The target is the 6-carboxytetrahydropterin synthase QueD from Candidatus Marsarchaeota: MSLRFKKGTILWSVGISAGFSAAHYIPGHPKCGRLHGHNYKVELHVEFNKLNEMGFVLDFGDLKSALNEILKRLDHTLLNESVSKDYQPPSAEKIAAYLYYEVKKSTDLRNFNIKVRVYETPTSWAEYFEI

The starting design is an 89-residue minibinder: NDDSYADSGTPEGERNTNKVLAVSKRQIEKAMRGELKLEIAKELYPQLREFIDHVRNPRKRRRLERYAELLKIFIDSGGDPAAVVKAAQ

The site includes the target's Ala23 and Tyr25, its loop and strand from Arg34 to Asn39, its loop from His76 to Leu78, and its helical Glu81. The binder's first helix presents Asn16, Lys19, Val20, Val23, Arg26, Gln27 and Lys30, and its second presents Ile40, Glu43, Leu44, Gln47 and Glu50. Binding was never measured; all structures and outcomes here are computed. Each mutant is compared with the parent, meaning the best design up to that point.

What does Val23Leu do in the binder's first helix?

Prediction: The mutant ranks lower. Val23 nestles against the target's Ala23, His76, Thr77 and Leu78. Leucine is also hydrophobic but reaches farther, so it may crowd this spot. The mutant cannot be placed reliably on the target, and valine stays.

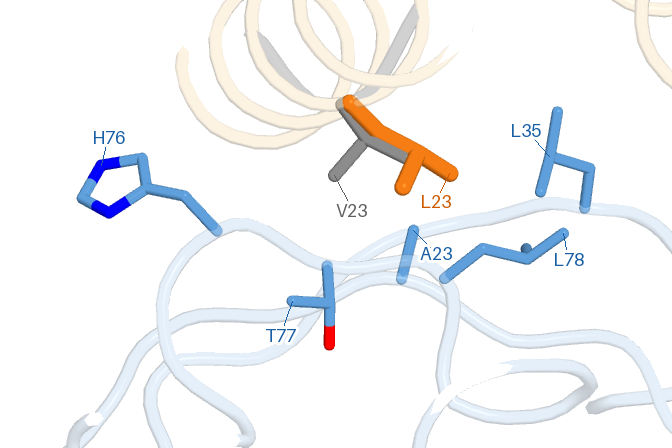
Val23Leu overlaid on the parent's pose, with the old side chain gray, the new one orange, and target residues Ala23, Leu35, His76, Thr77 and Leu78 blue. Throughout, dashed lines are the polar contacts of just the one model drawn; the discussion ignores those that don't recur across predictions.

How does Asn16Leu + Ile40Val compare with the parent?

Prediction: The pair is predicted to be damaging and is dropped. Asn16 rests on target His36 and hydrogen-bonds to the backbone of target Gly37, while Ile40 touches target Glu81. A leucine side chain cannot make that bond, and valine is shorter than isoleucine. Either could matter, but the modelled complex is too uncertain to say.

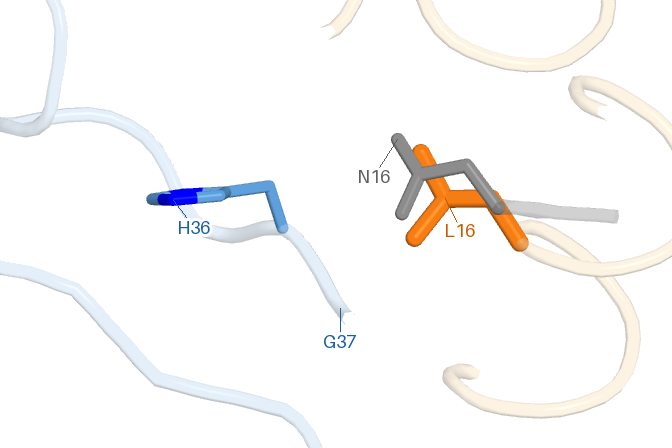
Asn16Leu beside target His36 and Gly37.

What follows from Lys19Ser + Val23Leu?

Prediction: Predicted affinity is lower, and the parent stands. Lys19 lies along the target's Gly37, His38 and Asn39, a stretch serine is probably too short to cover. No dependable binding arrangement emerges, and since Val23Leu is unfavorable alone, serine's share is unknown.

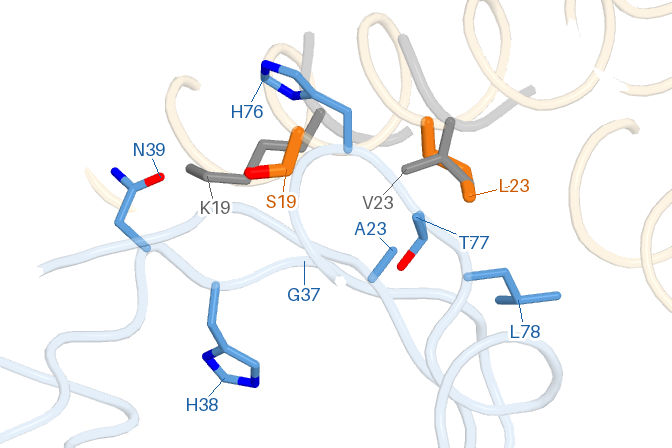
Lys19Ser + Val23Leu among target Ala23, Gly37 to Asn39, and His76 to Leu78.

Where does Asn16Thr + Gln47Met rank?

Prediction: It ranks lower and is set aside. Both original amides hydrogen-bond to the target's backbone, Asn16 at Gly37 and Gln47 at Leu35. Disturbing these bonds may contribute, but the mutant's placement is uncertain and neither substitution is tested alone.

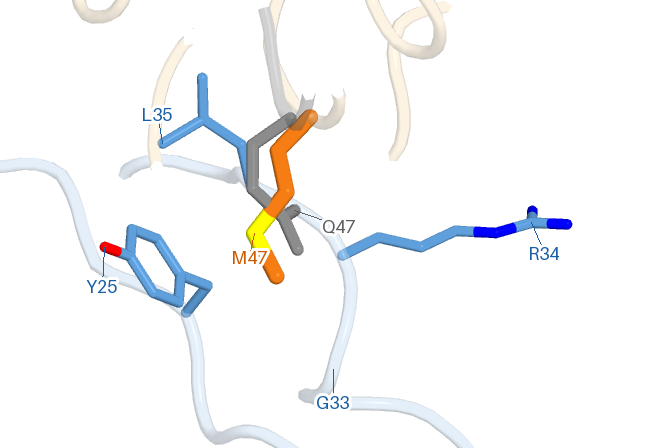
Gln47Met near target Tyr25, Gly33, Arg34 and Leu35.

What is the effect of an aromatic ring, introduced by Val23Tyr?

Prediction: The predicted effect is negative, so valine remains. The mutant finds no convincing position on the target. Both leucine and tyrosine fare worse than valine, suggesting that the space between target Ala23 and the target's His76 to Leu78 loop suits a compact side chain.

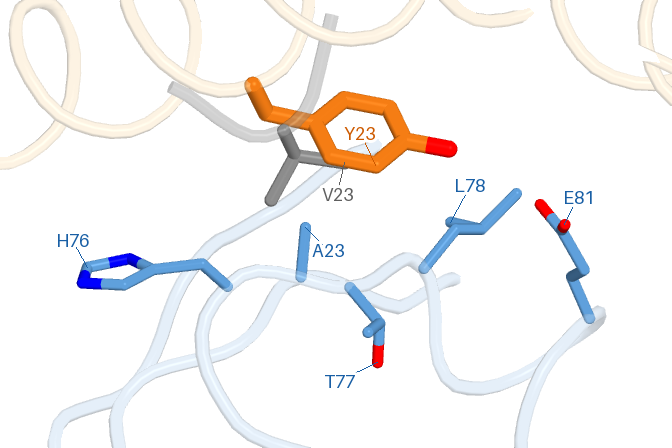
Val23Tyr with target Ala23, His76, Thr77, Leu78 and Glu81.

How does the first helix respond to Arg26Asn?

Prediction: The modelled interface improves. Arginine leans on target Thr77, whereas asparagine hydrogen-bonds to the backbone of target His76. Binder Ala22 now meets that histidine too, binder Ser4 reaches target His36, and binder Val20 moves from target Leu35 to His36. The short amide may let the helix settle closer to the target loop. This mutant becomes the parent.

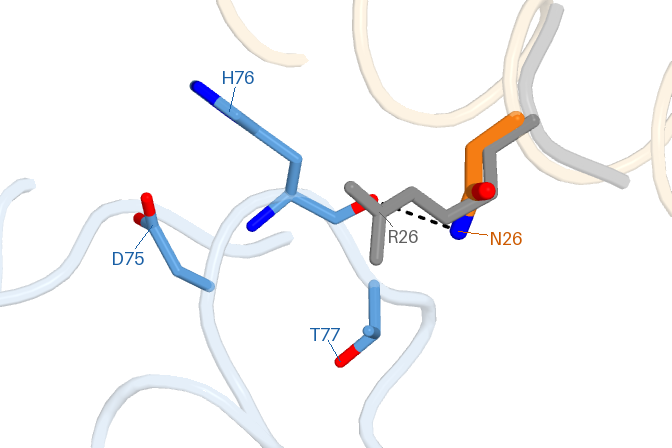
Arg26Asn next to target Asp75, His76 and Thr77.

What does Leu44Phe change in the second helix?

Prediction: The rank is about the same. Phenylalanine covers the target's Leu35 and Leu78, as leucine does. Binder Val20 returns from target His36 to Leu35, binder Ser4 leaves target His36, and binder Glu43 loses its hydrogen bond to target Tyr25. The hydrophobic patch seems to accept the ring without net benefit, and Leu44 is kept.

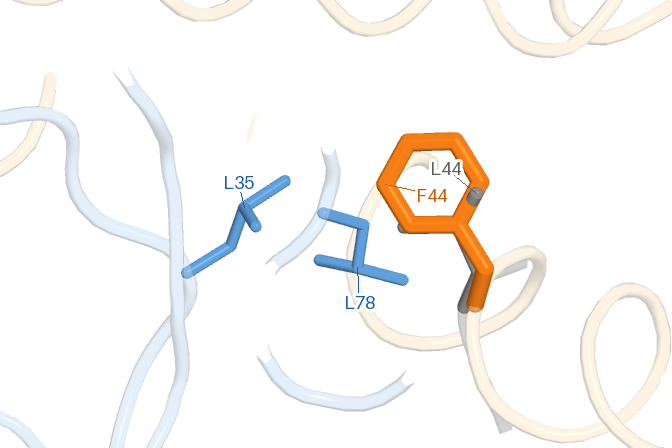
Leu44Phe with target Leu35 and Leu78.

How does Ser4Ala, in the binder's N-terminal loop, fare?

Prediction: It is predicted to be tolerated, but is not carried forward. Serine's contact with target His36 disappears, as does the packing of binder Gln47 against target Leu35. Neither appears essential in this parent.

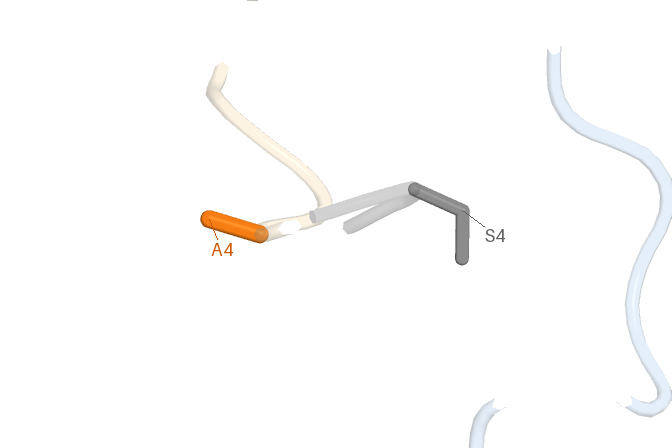
Ser4Ala with the parent overlaid on the mutant's pose and no target residue near enough to draw.

What happens with Asn16Met + Val20Ile?

Prediction: Predicted affinity is higher, and both substitutions enter the parent. Met16 gives up asparagine's hydrogen bond to the backbone of target Gly37 and lies against target His36 and Gly37. Ile20 spans target Leu35 and His36, where valine reached only the histidine. Binder Glu43 and Gln47 gain packing against target Tyr25 and Arg34, respectively, while binder Ser4 leaves target His36. Broader nonpolar coverage plausibly explains the gain, though the credit cannot be divided.

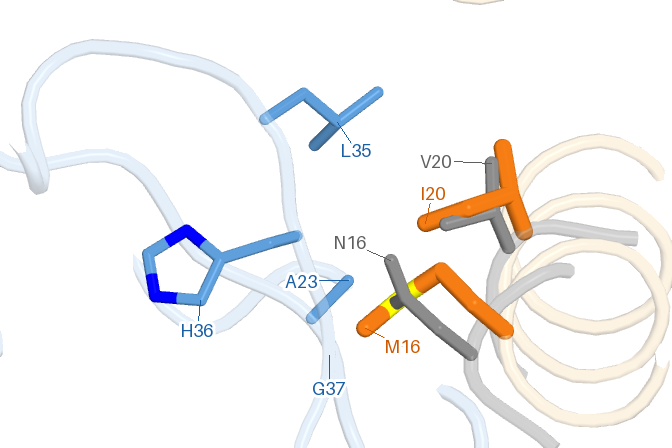
Asn16Met + Val20Ile beside target Ala23, Leu35, His36 and Gly37.

What comes of reversing a charge with Lys19Glu?

Prediction: The predicted effect is neutral, and lysine stays. Glutamate trades lysine's contacts with target Gly37 and His38 for target Ser21 and Ala22, hydrogen-bonding to that alanine's backbone and to target His76. Binder Met16 loses touch with target Gly37. The new bonds may only repay the lost packing and the cost of stripping water from a carboxylate.

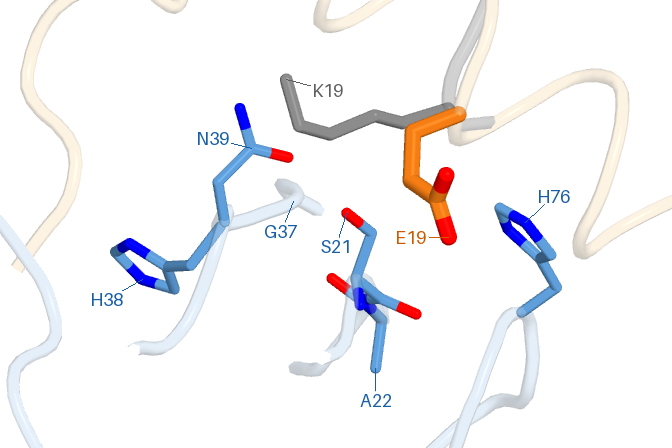
Lys19Glu among target Ser21, Ala22, Gly37, His38, Asn39 and His76.

How does Ser4Thr compare?

Prediction: It ranks about level with the parent and is not adopted. Neither serine nor threonine holds a lasting contact with the target here, consistent with a peripheral position. Binder Asn26 loses its hydrogen bond to the backbone of target His76, a distant change that the local contacts do not explain.

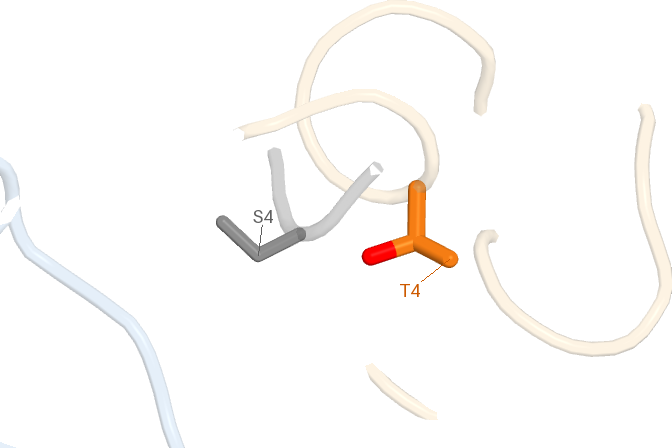
Ser4Thr, with no target residue close enough to show.

What is the result of Met16Thr + Glu43Met?

Prediction: The modelled interface deteriorates sharply, and the parent is retained. Threonine has less reach than the methionine that covers target His36 and Gly37, and methionine at position 43 cannot reproduce glutamate's hydrogen bond to target Tyr25. Either loss could contribute, but there is no trustworthy mutant complex to inspect.

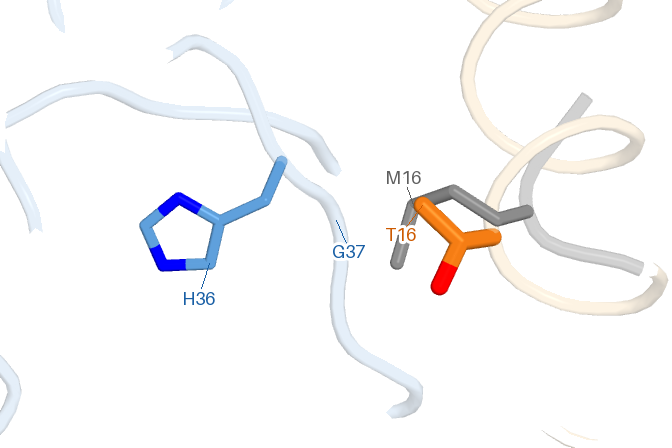
Met16Thr near target His36 and Gly37.

What does adding a positive charge with Gln47Lys do?

Prediction: The mutant ranks far higher and becomes the parent. Glutamine touches the target's Tyr25, Arg34 and Leu35 and hydrogen-bonds to its backbone at Gly33 and Leu35. Lysine keeps only the Tyr25 contact and the Gly33 bond, while binder Leu48 now reaches target Leu35. Lysine's methylene chain suits an aromatic neighbor and its ammonium group suits a backbone carbonyl, which may give a better fit. Still, the contacts do not fully explain so large a gain.

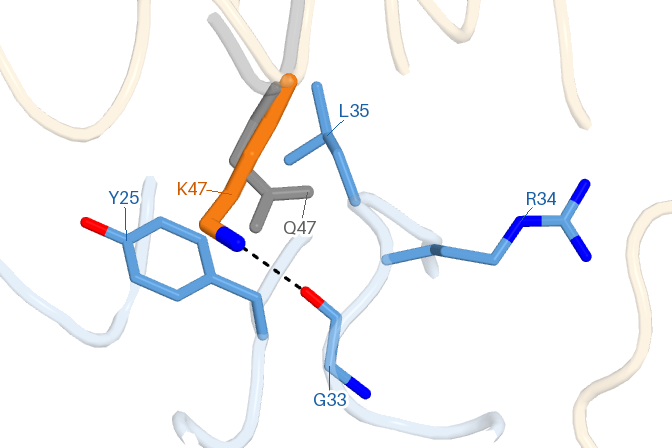
Gln47Lys with target Tyr25, Gly33, Arg34 and Leu35.

Where does Asp3Ser + Ile20Val place the design?

Prediction: Predicted affinity is lower, so neither substitution is kept. Ile20 covers target Leu35 and His36, but valine only grazes Leu35. Position 3 has no stable target contact in either form, although binder Asp2 gains a salt bridge to target Arg34. Lost packing at position 20 is a plausible cause, but an effect of Asp3Ser cannot be excluded.

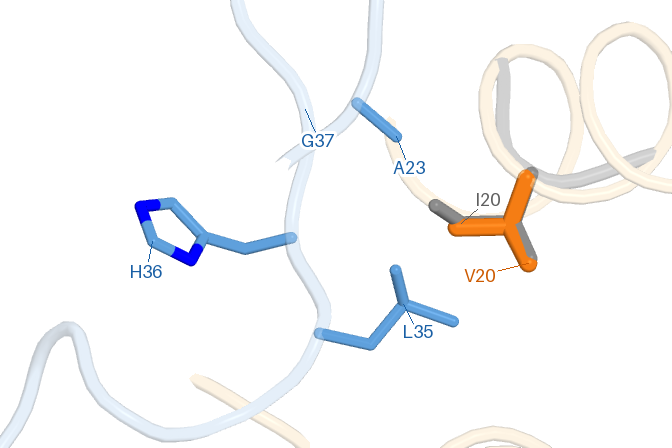
Ile20Val near target Ala23, Leu35, His36 and Gly37.

How does the interface respond to Met16Tyr + Lys47Leu?

Prediction: The pair is predicted to be severely damaging and is discarded. Tyr16 keeps the contacts with target His36 and Gly37 and adds a hydrogen bond to the Gly37 backbone. Leu47 still meets target Tyr25 but cannot bond to target Gly33. Binder Leu36 and Ile40 gain contacts with target Glu81 and Asn80, respectively, so added contacts alone do not make a better design. Losing lysine's charged tip may be costly, though the bulky tyrosine could also be responsible.

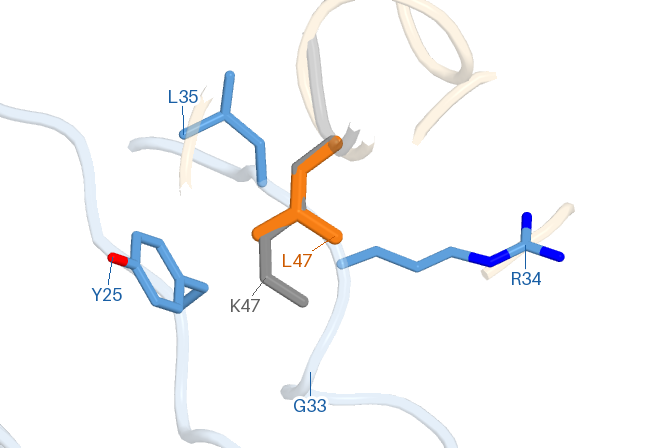
Lys47Leu beside target Tyr25, Gly33, Arg34 and Leu35.

What follows from Ala22Thr + Lys47Trp?

Prediction: The predicted effect is strongly negative, leaving the parent unchanged. Binder Ala22 sits against target His76, where a branched side chain may not fit. Tryptophan replaces the slender lysine between target Tyr25 and Gly33 with a broad, rigid ring system. Crowding at either position is only an inference, since the mutant's docking is unresolved.

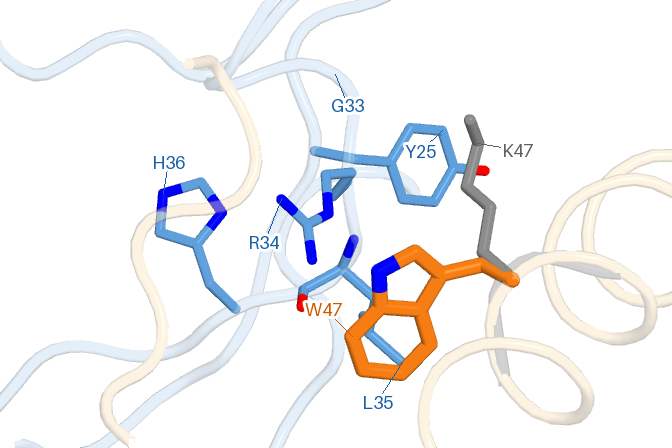
Lys47Trp overlaid on the parent's pose, with target Tyr25 and Gly33 to His36.

How does Lys19Ile + Gln27Val fare?

Prediction: The pair is predicted to be advantageous and is carried forward. Ile19 keeps lysine's contacts with target Gly37 and His38, drops target Asn39, and adds target Ser21 and Ala22. Val27 only brushes target Leu78, on which glutamine rested, and binder Met16 loses target Gly37. Isoleucine may help by bridging both target strands without burying a charge, but its contribution is not separated from valine's.

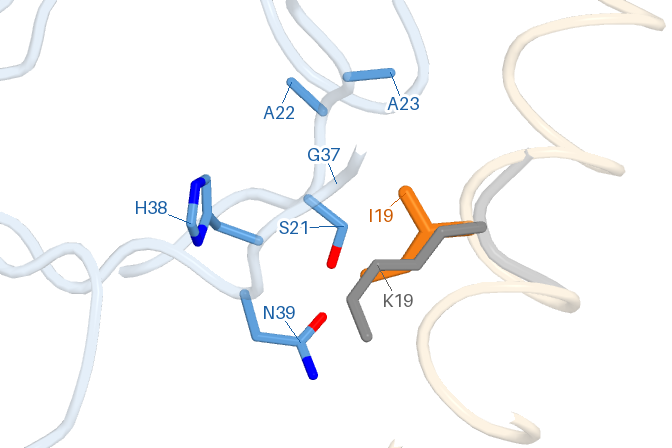
Lys19Ile among target Ser21 to Ala23 and Gly37 to Asn39.

The best design overall carries Asn16Met + Lys19Ile + Val20Ile + Arg26Asn + Gln27Val + Gln47Lys. It ranks far higher than the start, and its interface is modelled with confidence.

Its sequence is: NDDSYADSGTPEGERMTNIILAVSKNVIEKAMRGELKLEIAKELYPKLREFIDHVRNPRKRRRLERYAELLKIFIDSGGDPAAVVKAAQ

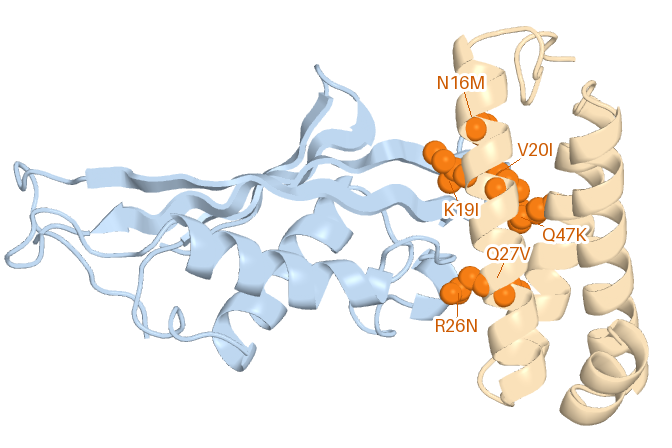
The final complex, with the target pale blue, the binder pale orange, and side chains that differ from the start as orange spheres.

Against this target, the predictions favor a largely nonpolar face on the binder's first helix. Met16 covers target His36, Ile19 bridges the target's Ser21 and Ala22 to its Gly37 and His38, and Ile20 spans target Leu35 and His36, although each arrives as part of a pair of substitutions. Beside the target's His76 to Leu78 loop, the favored side chains are compact: valine at 23 and asparagine at 26, each supported by single substitutions, with binder Ala22 alongside.

On the second helix, the clearest predicted preference is lysine at 47, lying against target Tyr25 and bonding to the backbone of target Gly33. Binder Leu44 and Leu48 give hydrophobic cover to target Leu35, and phenylalanine is tolerated at 44. Around this core, binder Glu43 hydrogen-bonds to target Tyr25, while binder Lys30 and Glu50 form salt bridges with target Glu81 and Arg34, respectively; none of these is tested alone. Binder position 4 seems to matter little. The predictions argue against enlarging Val23 and, on the less direct evidence of paired substitutions, against threonine at 16, shortening Ile20, or replacing Lys47 with a hydrophobic residue.